The target is an acyl carrier protein from Streptomycetaceae.

Target sequence: MNSLYEPIKKCVVEHFNIPADVIHPDITLEDLGLDSLAVVELVCVLKDELGLRAPAGEELASLRNTFGQAVAVVERAQEATGTPVQPATGEPVPSA

Starting minibinder sequence: SYMENKRVLKRVMRVISKDQGVSEDDIDRFAKEFLRRAAKGPMTEAPVAELLGEFGIRYTDEDMNLVLMFVPAMNQ

Predicted complex (target, then binder):
């Protein structure tokens, strides 16, 4: 997938019973009705159902994050480059 | 609340311990001990790792991130 927006939106609709039509990139997590514990549960759902890596906890700590920002945080966690891949999966050529 | 914090922590622990053969009873015991220790001092990475080790629960860096995300949330 090129973006995790739609898969994550689907999880939010299905697991938190939030209507799809209120979810858009600029709505805050607080305005969606999510509290801090609900955000933890969302990350559990993303890990369990989508196999996604959990972001650093500080990056989703604020409920003032918008849904778009939260998706971007999760997307960045998937791009973590702690170990550059080898040629068997393609070794990236470092630009630096 | 304690009851809500325990419920969510147990959910975190079920995800982390998936496929490790950790019983629901051990998950419950872990959650109780975690919250007891959290009431007495900060549950930073080292104390969390120590408790996970005491229960024989293996974890990735992402699993630790999830536990450390829960810690501040339980105070909300």
């Amino acid at each position: 997938m090129n973006s995790l927006y739609e898969p994550i939106k689907k999880c939010v609709v299905e697991h938190f019973n939030i209507p799809a039509d209120v979810i858009h990139p600029d709505i805050t997590l607080e305005d969606l009705g999510l509290d801090s514990l609900a955000v933890v549960e969302l990350v559990c759902v993303l890990k369990d159902e989508l196999g996604l890596r959990a972001p650093a906890g500080e990056e989703l700590a604020s409920l003032r994050n918008t849904f778009g920002q939260a998706v971007a945080v999760v997307e960045r966690a998937q791009e973590a480059t702690g170990t550059p891949v080898q040629p068997a999966t393609g070794e990236p050529v470092p630009s630096a | 609340s304690y009851m809500e914090n325990k419920r969510v922590l147990k959910r975190v622990m079920r995800v982390i311990s998936k496929d490790q053969g950790v019983s629901e009873d051990d998950i419950d015991r872990f959650a109780k001990e975690f919250l007891r220790r959290a009431a007495k001092g900060p549950m930073t990475e080292a104390p969390v790792a120590e408790l996970l080790g005491e229960f024989g629960i293996r974890y990735t860096d992402e699993d630790m991130n999830l536990v450390l995300m829960f810690v501040p949330a339980m105070n909300q």

Every structure and binding outcome below comes from computation rather than experiment.

## Mutant 1: V12I + V15A

For V12I + V15A, the predicted binding outlook is worse than for the reference, the best design so far and at present the starting sequence. In the binder's first helix, Val12 rests on target Cys44, and Val15 on Cys44 and Lys47. Ile12 shifts to target Val40, while the short Ala15 only grazes Cys44. Poorer coverage of that cysteine may explain the decline.

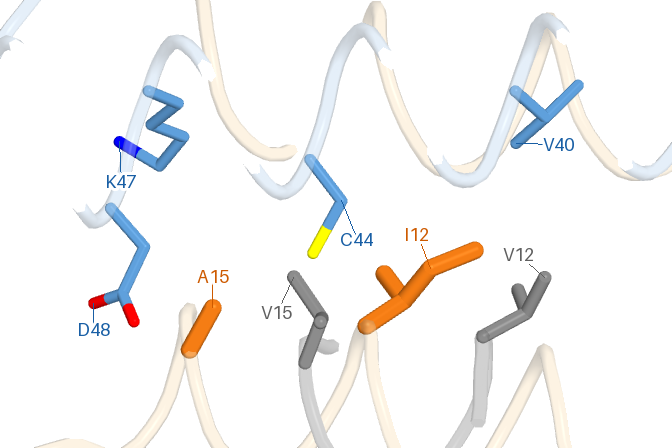
V12I and V15A beside target Val40, Cys44, Lys47 and Asp48, with old side chains gray, new ones orange and target residues blue. The close-ups each come from a single predicted structure, whose polar contacts are dashed; only those that persist from model to model count as bonds in the text.

## Mutant 2: D63N + A73V

Swap in D63N + A73V and the model gives a weaker binder. Both positions lie in the binder's fourth helix. Neutral Asn63 cannot keep the aspartate's salt bridge to target Lys47. Val73 adds target Val40 to the alanine's contacts with Ser36 and Leu37, but binder Gln76 leaves Ser36. Either lost charge or crowding could be responsible.

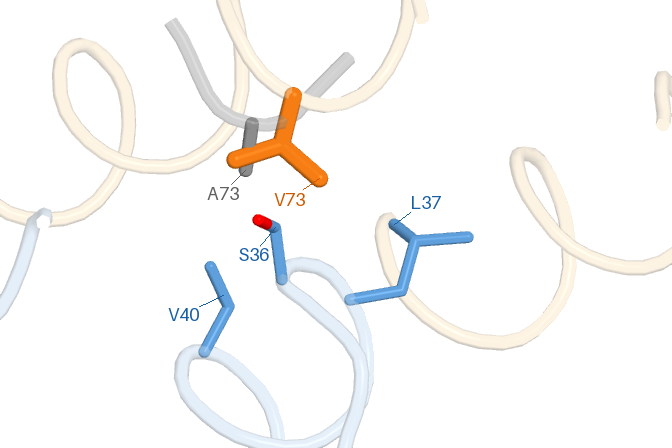
A73V beside target Ser36, Leu37 and Val40.

## Mutant 3: M69L + Q76D

With M69L + Q76D, modelled binding holds roughly steady. Binder Met69, in the fourth helix, lies against target Val40, Val43, Gly57 and Leu60; the shorter leucine keeps all but Leu60. At the binder's tail, Asp76 adds a hydrogen bond to target Ser36. The effects may be small or may cancel, and the reference stays.

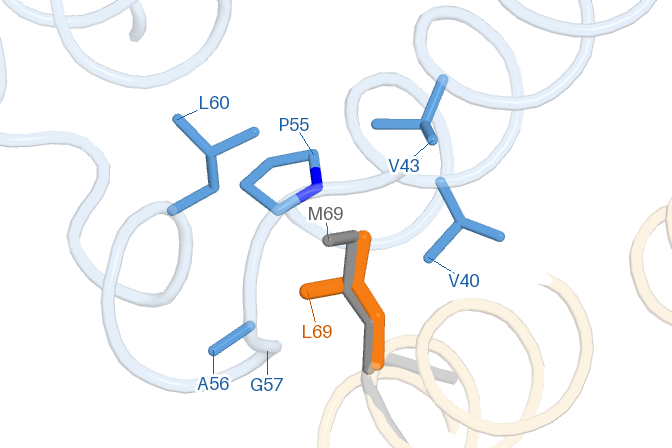
M69L among target Val40, Val43, Pro55, Ala56, Gly57 and Leu60.

## Mutant 4: R7Y + V8M

If you make R7Y + V8M, predicted binding falls sharply. In the first helix, binder Arg7 forms a salt bridge with target Glu41, whereas Tyr7 finds no stable partner. Met8 touches target Leu37, Val40 and Glu41 just as valine does. The missing charge pair is the more obvious suspect, though the replacements are not tested apart.

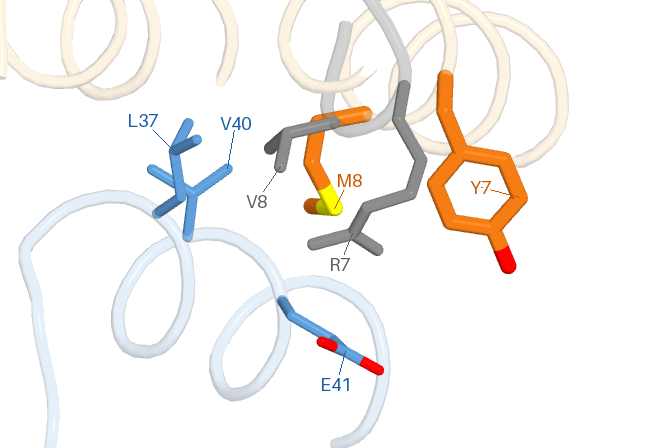
R7Y and V8M beside target Leu37, Val40 and Glu41.

## Mutant 5: L66V + A73E

The L66V + A73E variant shows greatly reduced binding in the model. Binder Leu66, in the fourth helix, sits against target Val43 and Cys44, which valine scarcely reaches. Glu73 gains a hydrogen bond to target Ser36 but trades Leu37 for Val40, bringing charge to a nonpolar surface. Binder Glu62 also loses its salt bridge to target Arg53. A new hydrogen bond seems poor compensation for these changes.

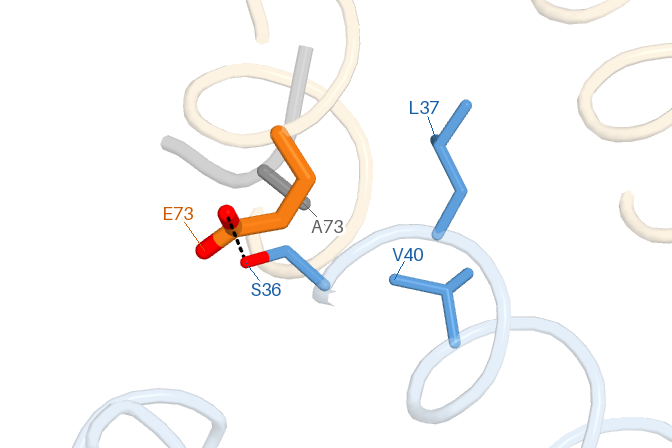
A73E beside target Ser36, Leu37 and Val40.

## Mutant 6: N65G + M69F

Applied to this binder, N65G + M69F yields predicted binding comparable to the reference. Gly65 gives up the asparagine's contact with target Ala56. Phe69 spreads onto target Val39 and Ala61 but leaves Val43, while binder Leu66 loses target Cys44. The site appears to accept an aromatic ring, but the pair is not carried forward.

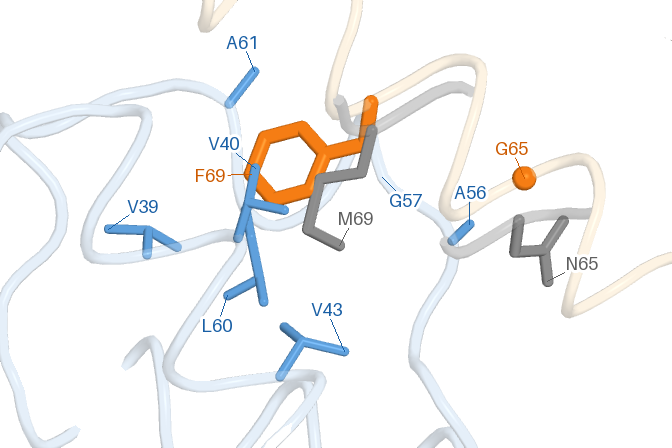
N65G and M69F near target Val39, Val40, Val43, Ala56, Gly57, Leu60 and Ala61.

## Mutant 7: V15F + F70M

The computed binding outlook for V15F + F70M is strongly negative. Bulky Phe15 abandons target Cys44 and lies against Lys47 and Asp48, and binder Asp63 loses its salt bridge to that lysine. In the fourth helix, Met70 keeps the phenylalanine's contact with target Leu37 and adds Val40. A ring at binder position 15 may fit badly among charged neighbours, although Met70 could share the cost.

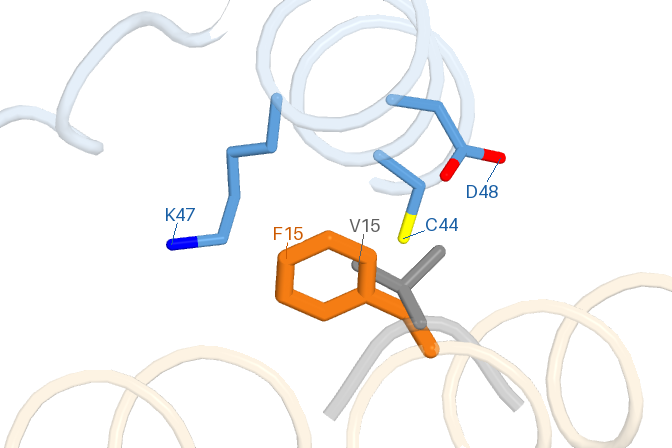
V15F beside target Cys44, Lys47 and Asp48.

## Mutant 8: R11M + E62K

Swap in R11M + E62K and the binder is expected to bind much like the reference. Met11, in the first helix, forfeits the arginine's salt bridge to target Glu41 but still lies against it and now reaches Cys44. Lys62 stays beside target Arg53 without the glutamate's charge pairing, and binder Gln76 gains a hydrogen bond to target Ser36. Neither lost bridge seems essential. The reference stays.

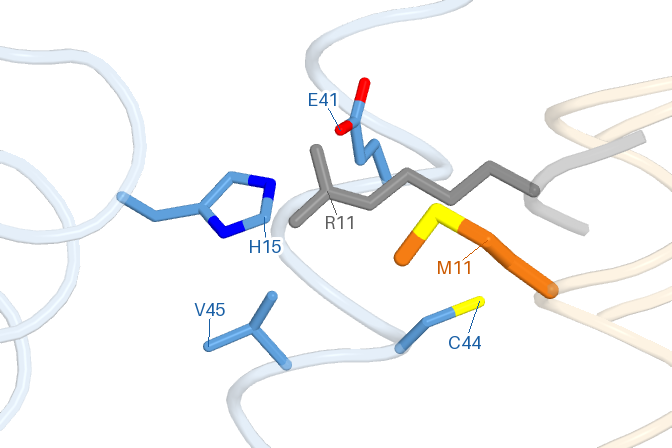
R11M near target His15, Glu41, Cys44 and Val45.

## Mutant 9: L66E + F70W

With L66E + F70W, binding drops steeply according to the model. No reliable bound arrangement emerges, so the new contacts are unknown. In the reference, binder Leu66 covers target Val43 and Cys44, and Phe70 covers Leu37. Burying a carboxylate or forcing in a larger ring could each disrupt that nonpolar fit.

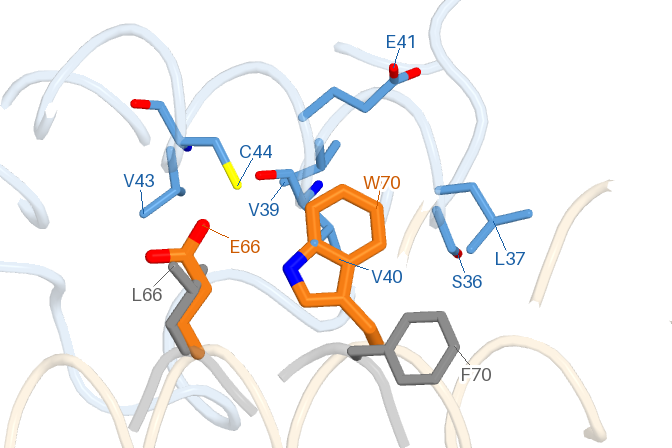
L66E and F70W laid onto the reference pose, near target Leu37, Val40, Val43 and Cys44.

## Mutant 10: V8I + M69W

If you make V8I + M69W, predicted binding goes up. Ile8 keeps target Leu37 and Glu41 but releases Val40. Trp69 retains the methionine's partners and adds target Val39 and Pro55, and binder Glu62 gains a hydrogen bond to the backbone of target Ala54. The broad indole plausibly fills this nonpolar site better, even though binder Asp63 loses its bridge to target Lys47 and Leu66 loses Cys44. Both replacements enter the new reference.

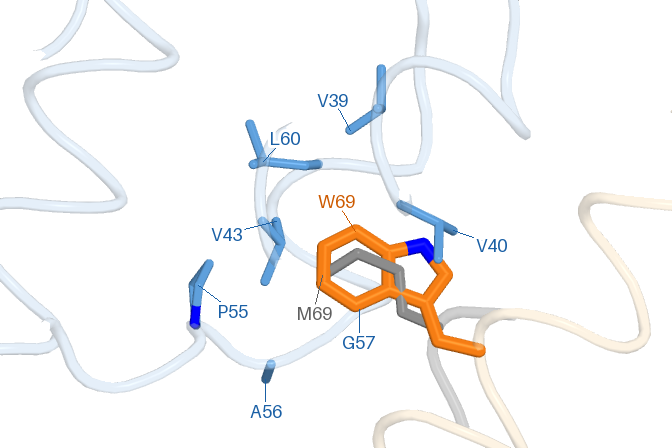
M69W among target Val39, Val40, Val43, Pro55, Gly57 and Leu60.

## Mutant 11: V12H + A73E

The V12H + A73E variant shows much weaker computed binding. His12 touches target Val40 as well as Cys44. Glu73 again forms a hydrogen bond with target Ser36 and reaches Val40, while binder Trp69 loses target Pro55. Both replacements put larger, polar groups where small nonpolar ones sit, which probably costs more than the added contacts return.

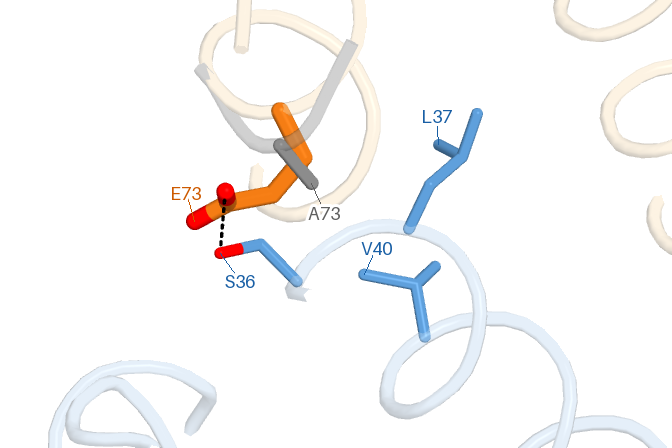
A73E beside target Ser36, Leu37 and Val40.

## Mutant 12: E4L + R11W

Applied to the reference, E4L + R11W yields a far looser predicted binder. Leu4, early in the first helix, removes a negative charge near target Glu41 and touches Leu37. Trp11 extends to target His15 and Val45 but loses the Glu41 salt bridge, and binder Lys18 parts from target Asp48. Since methionine is tolerated at position 11 without that bridge, the indole's bulk is a plausible cause.

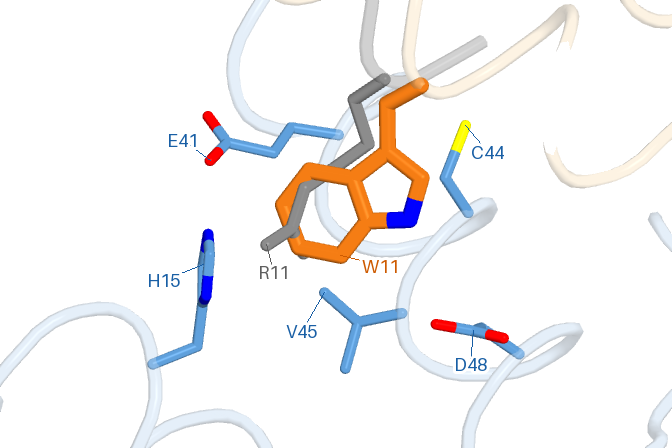
R11W near target His15, Glu41, Cys44, Val45 and Asp48.

## Mutant 13: N5D + T60D

For N5D + T60D, the predicted binding outlook is neutral. Binder position 5, in the first helix, only brushes target Leu37 with either side chain. Binder position 60, in a loop, has no lasting target contact before or after. These charges are probably too peripheral to matter here, and neither is kept.

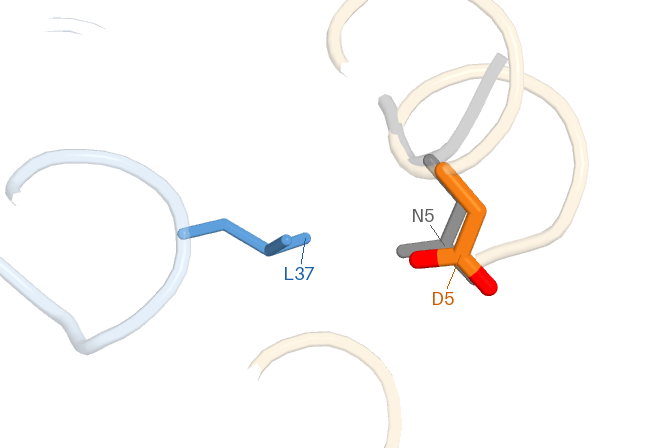
N5D beside target Leu37.

## Mutant 14: V12I + K18Q

Swap in V12I + K18Q and predicted binding weakens. Ile12 touches target Val40 and Cys44, but binder Val15 moves from Cys44 toward Asp48. In the loop after the first helix, neutral Gln18 cannot maintain the lysine's salt bridge to target Asp48. Either the shifted packing or the lost charge may account for the result.

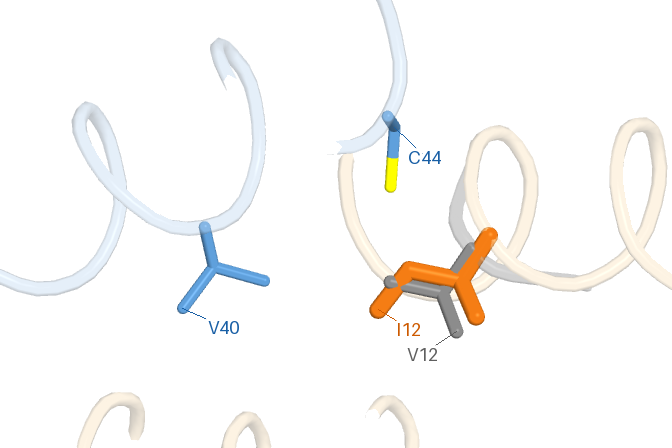
V12I beside target Val40 and Cys44.

## Mutant 15: R7N + K18R

With R7N + K18R, modelled binding drops. Arg18 preserves the salt bridge to target Asp48, whereas short, neutral Asn7 loses the one to target Glu41 and gains nothing. Together with the Tyr7 mutant, this suggests that binder position 7 benefits from a long, positive side chain.

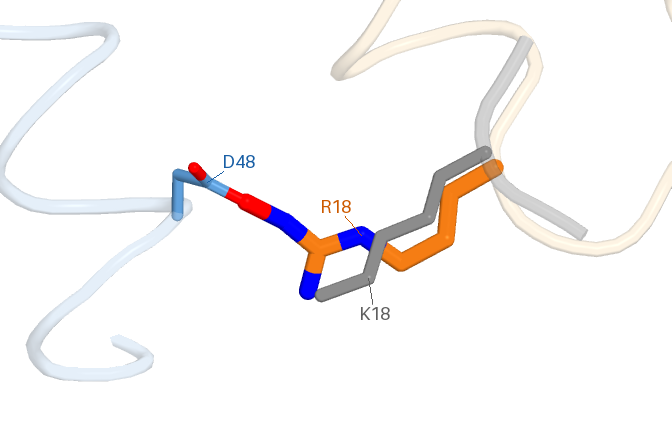
K18R beside target Asp48.

## Mutant 16: E4R + R11L

If you make E4R + R11L, expected binding goes up. Binder Glu4 sits unfavorably near target Glu41; arginine instead forms a salt bridge with target Asp35 and lies against Leu37. Leu11 gives up its predecessor's bridge to Glu41 but stays against that residue and Cys44. Better charge matching and compact nonpolar packing may both contribute. This pair joins the reference.

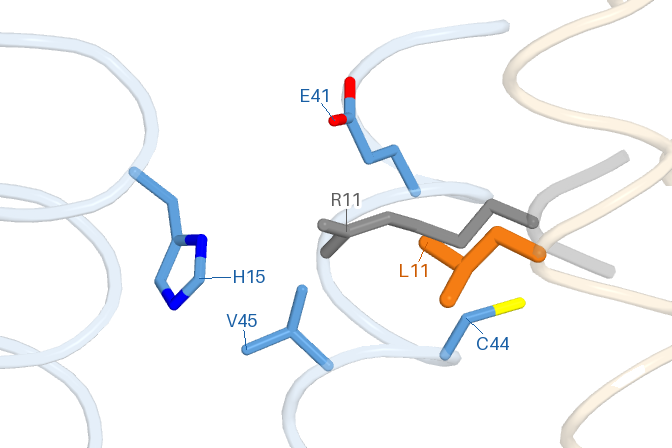
R11L near target His15, Glu41, Cys44 and Val45.

## Mutant 17: T60D + W69F

The T60D + W69F variant shows reduced predicted binding. In the current reference, binder Thr60 touches target Val93, while aspartate only skims Pro92. Phe69 gains target Ala61 but loses the tryptophan's contacts with Val43 and Leu60. The smaller ring is the likelier cause, because T60D is tolerated in an earlier mutant, although threonine has no partner to lose there.

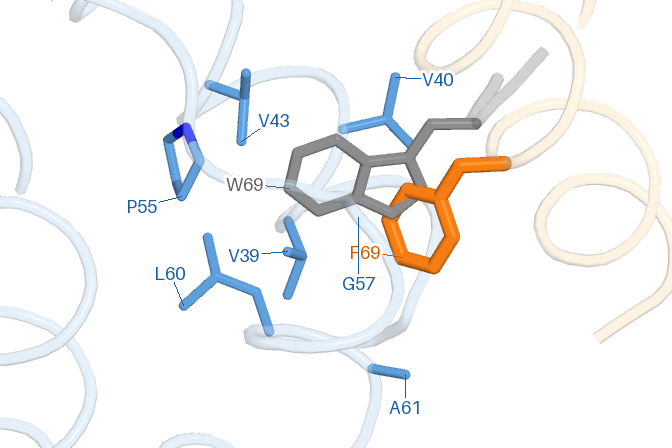
W69F among target Val39, Val40, Val43, Pro55, Gly57, Leu60 and Ala61.

## Mutant 18: R7Y + L66Y

Applied to this binder, R7Y + L66Y yields much looser modelled binding. Tyr7 again breaks the salt bridge to target Glu41. Binder Leu66 now only lightly touches target Val40, Val43, Cys44 and Lys47; tyrosine presses against them all and forms hydrogen bonds with the backbone of Val40 and Cys44. These gains do not rescue the pair, perhaps because the charge loss dominates or the ring crowds the interface.

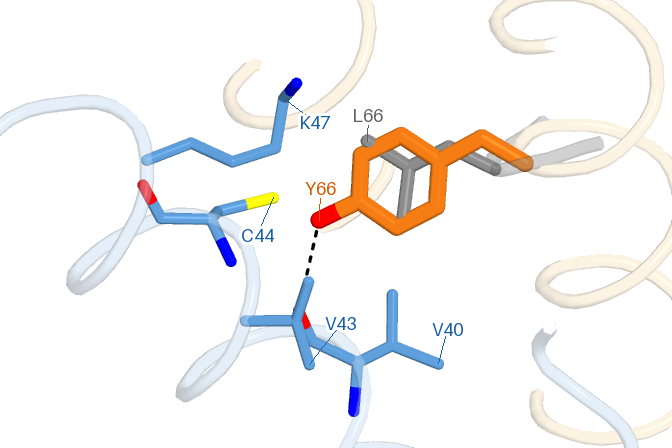
L66Y among target Val40, Val43, Cys44 and Lys47.

## Mutant 19: W69Y + A73V

The predicted binding outlook for W69Y + A73V is markedly worse. Tyr69 picks up target Ala61 but loses Val39 and Val43. Val73 keeps the alanine's partners, target Ser36 and Leu37, and binder Gln76 again leaves Ser36. An incompletely filled site at position 69 and excess bulk at position 73 may compound each other.

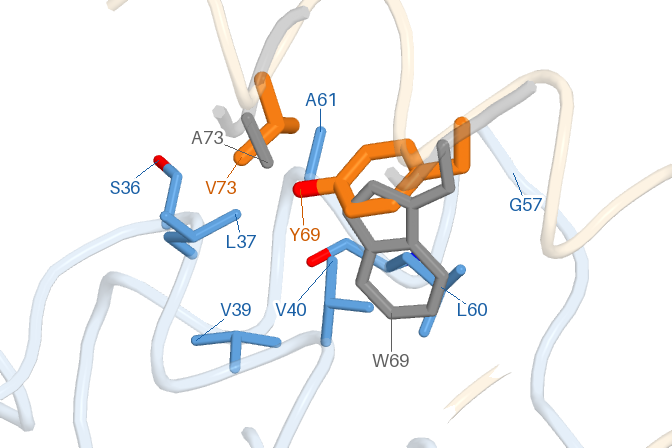
W69Y and A73V near target Ser36, Leu37, Val39, Val40, Gly57, Leu60 and Ala61.

## What the predictions favor

The best design is mutant 16, which carries E4R + V8I + R11L + M69W. It is predicted to bind far better than the starting sequence, with a confidently modelled interface.

Final sequence: SYMRNKRILKLVMRVISKDQGVSEDDIDRFAKEFLRRAAKGPMTEAPVAELLGEFGIRYTDEDMNLVLWFVPAMNQ

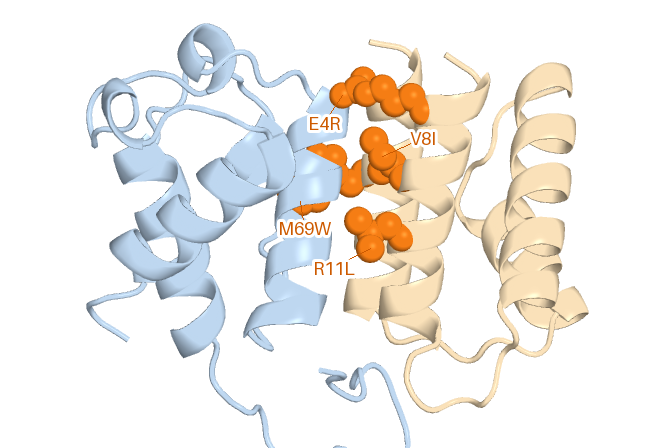
The final complex, with the target pale blue, the binder pale orange and side chains that differ from the start as orange spheres.

The predictions favor a binder whose first and fourth helices cover the target surface from Ser36 to Lys47. Binder position 69 does best with tryptophan, spanning target Val39, Val40, Val43, Gly57 and Leu60. Moderate aliphatic side chains suit the first helix: Ile8 against target Leu37, and Leu11, Val12 and Val15 around target Cys44. Binder Phe70 and the small Ala73 complete the cover over target Leu37.

Around this core, the models favor complementary charge, with binder Arg4 facing target Asp35, Arg7 facing Glu41, and Glu62 facing Lys47. Binder Leu66 and Lys18 are less prominent in the final interface, but every mutant replacing either fares worse.

The predictions argue against removing the positive charge at binder position 7, placing large rings at 11 or 15, enlarging 12 or 73, and introducing charge at 66. Because all replacements come in pairs, these individual preferences remain inferences. Throughout, a good match of size and charge appears to matter more than extra contacts alone.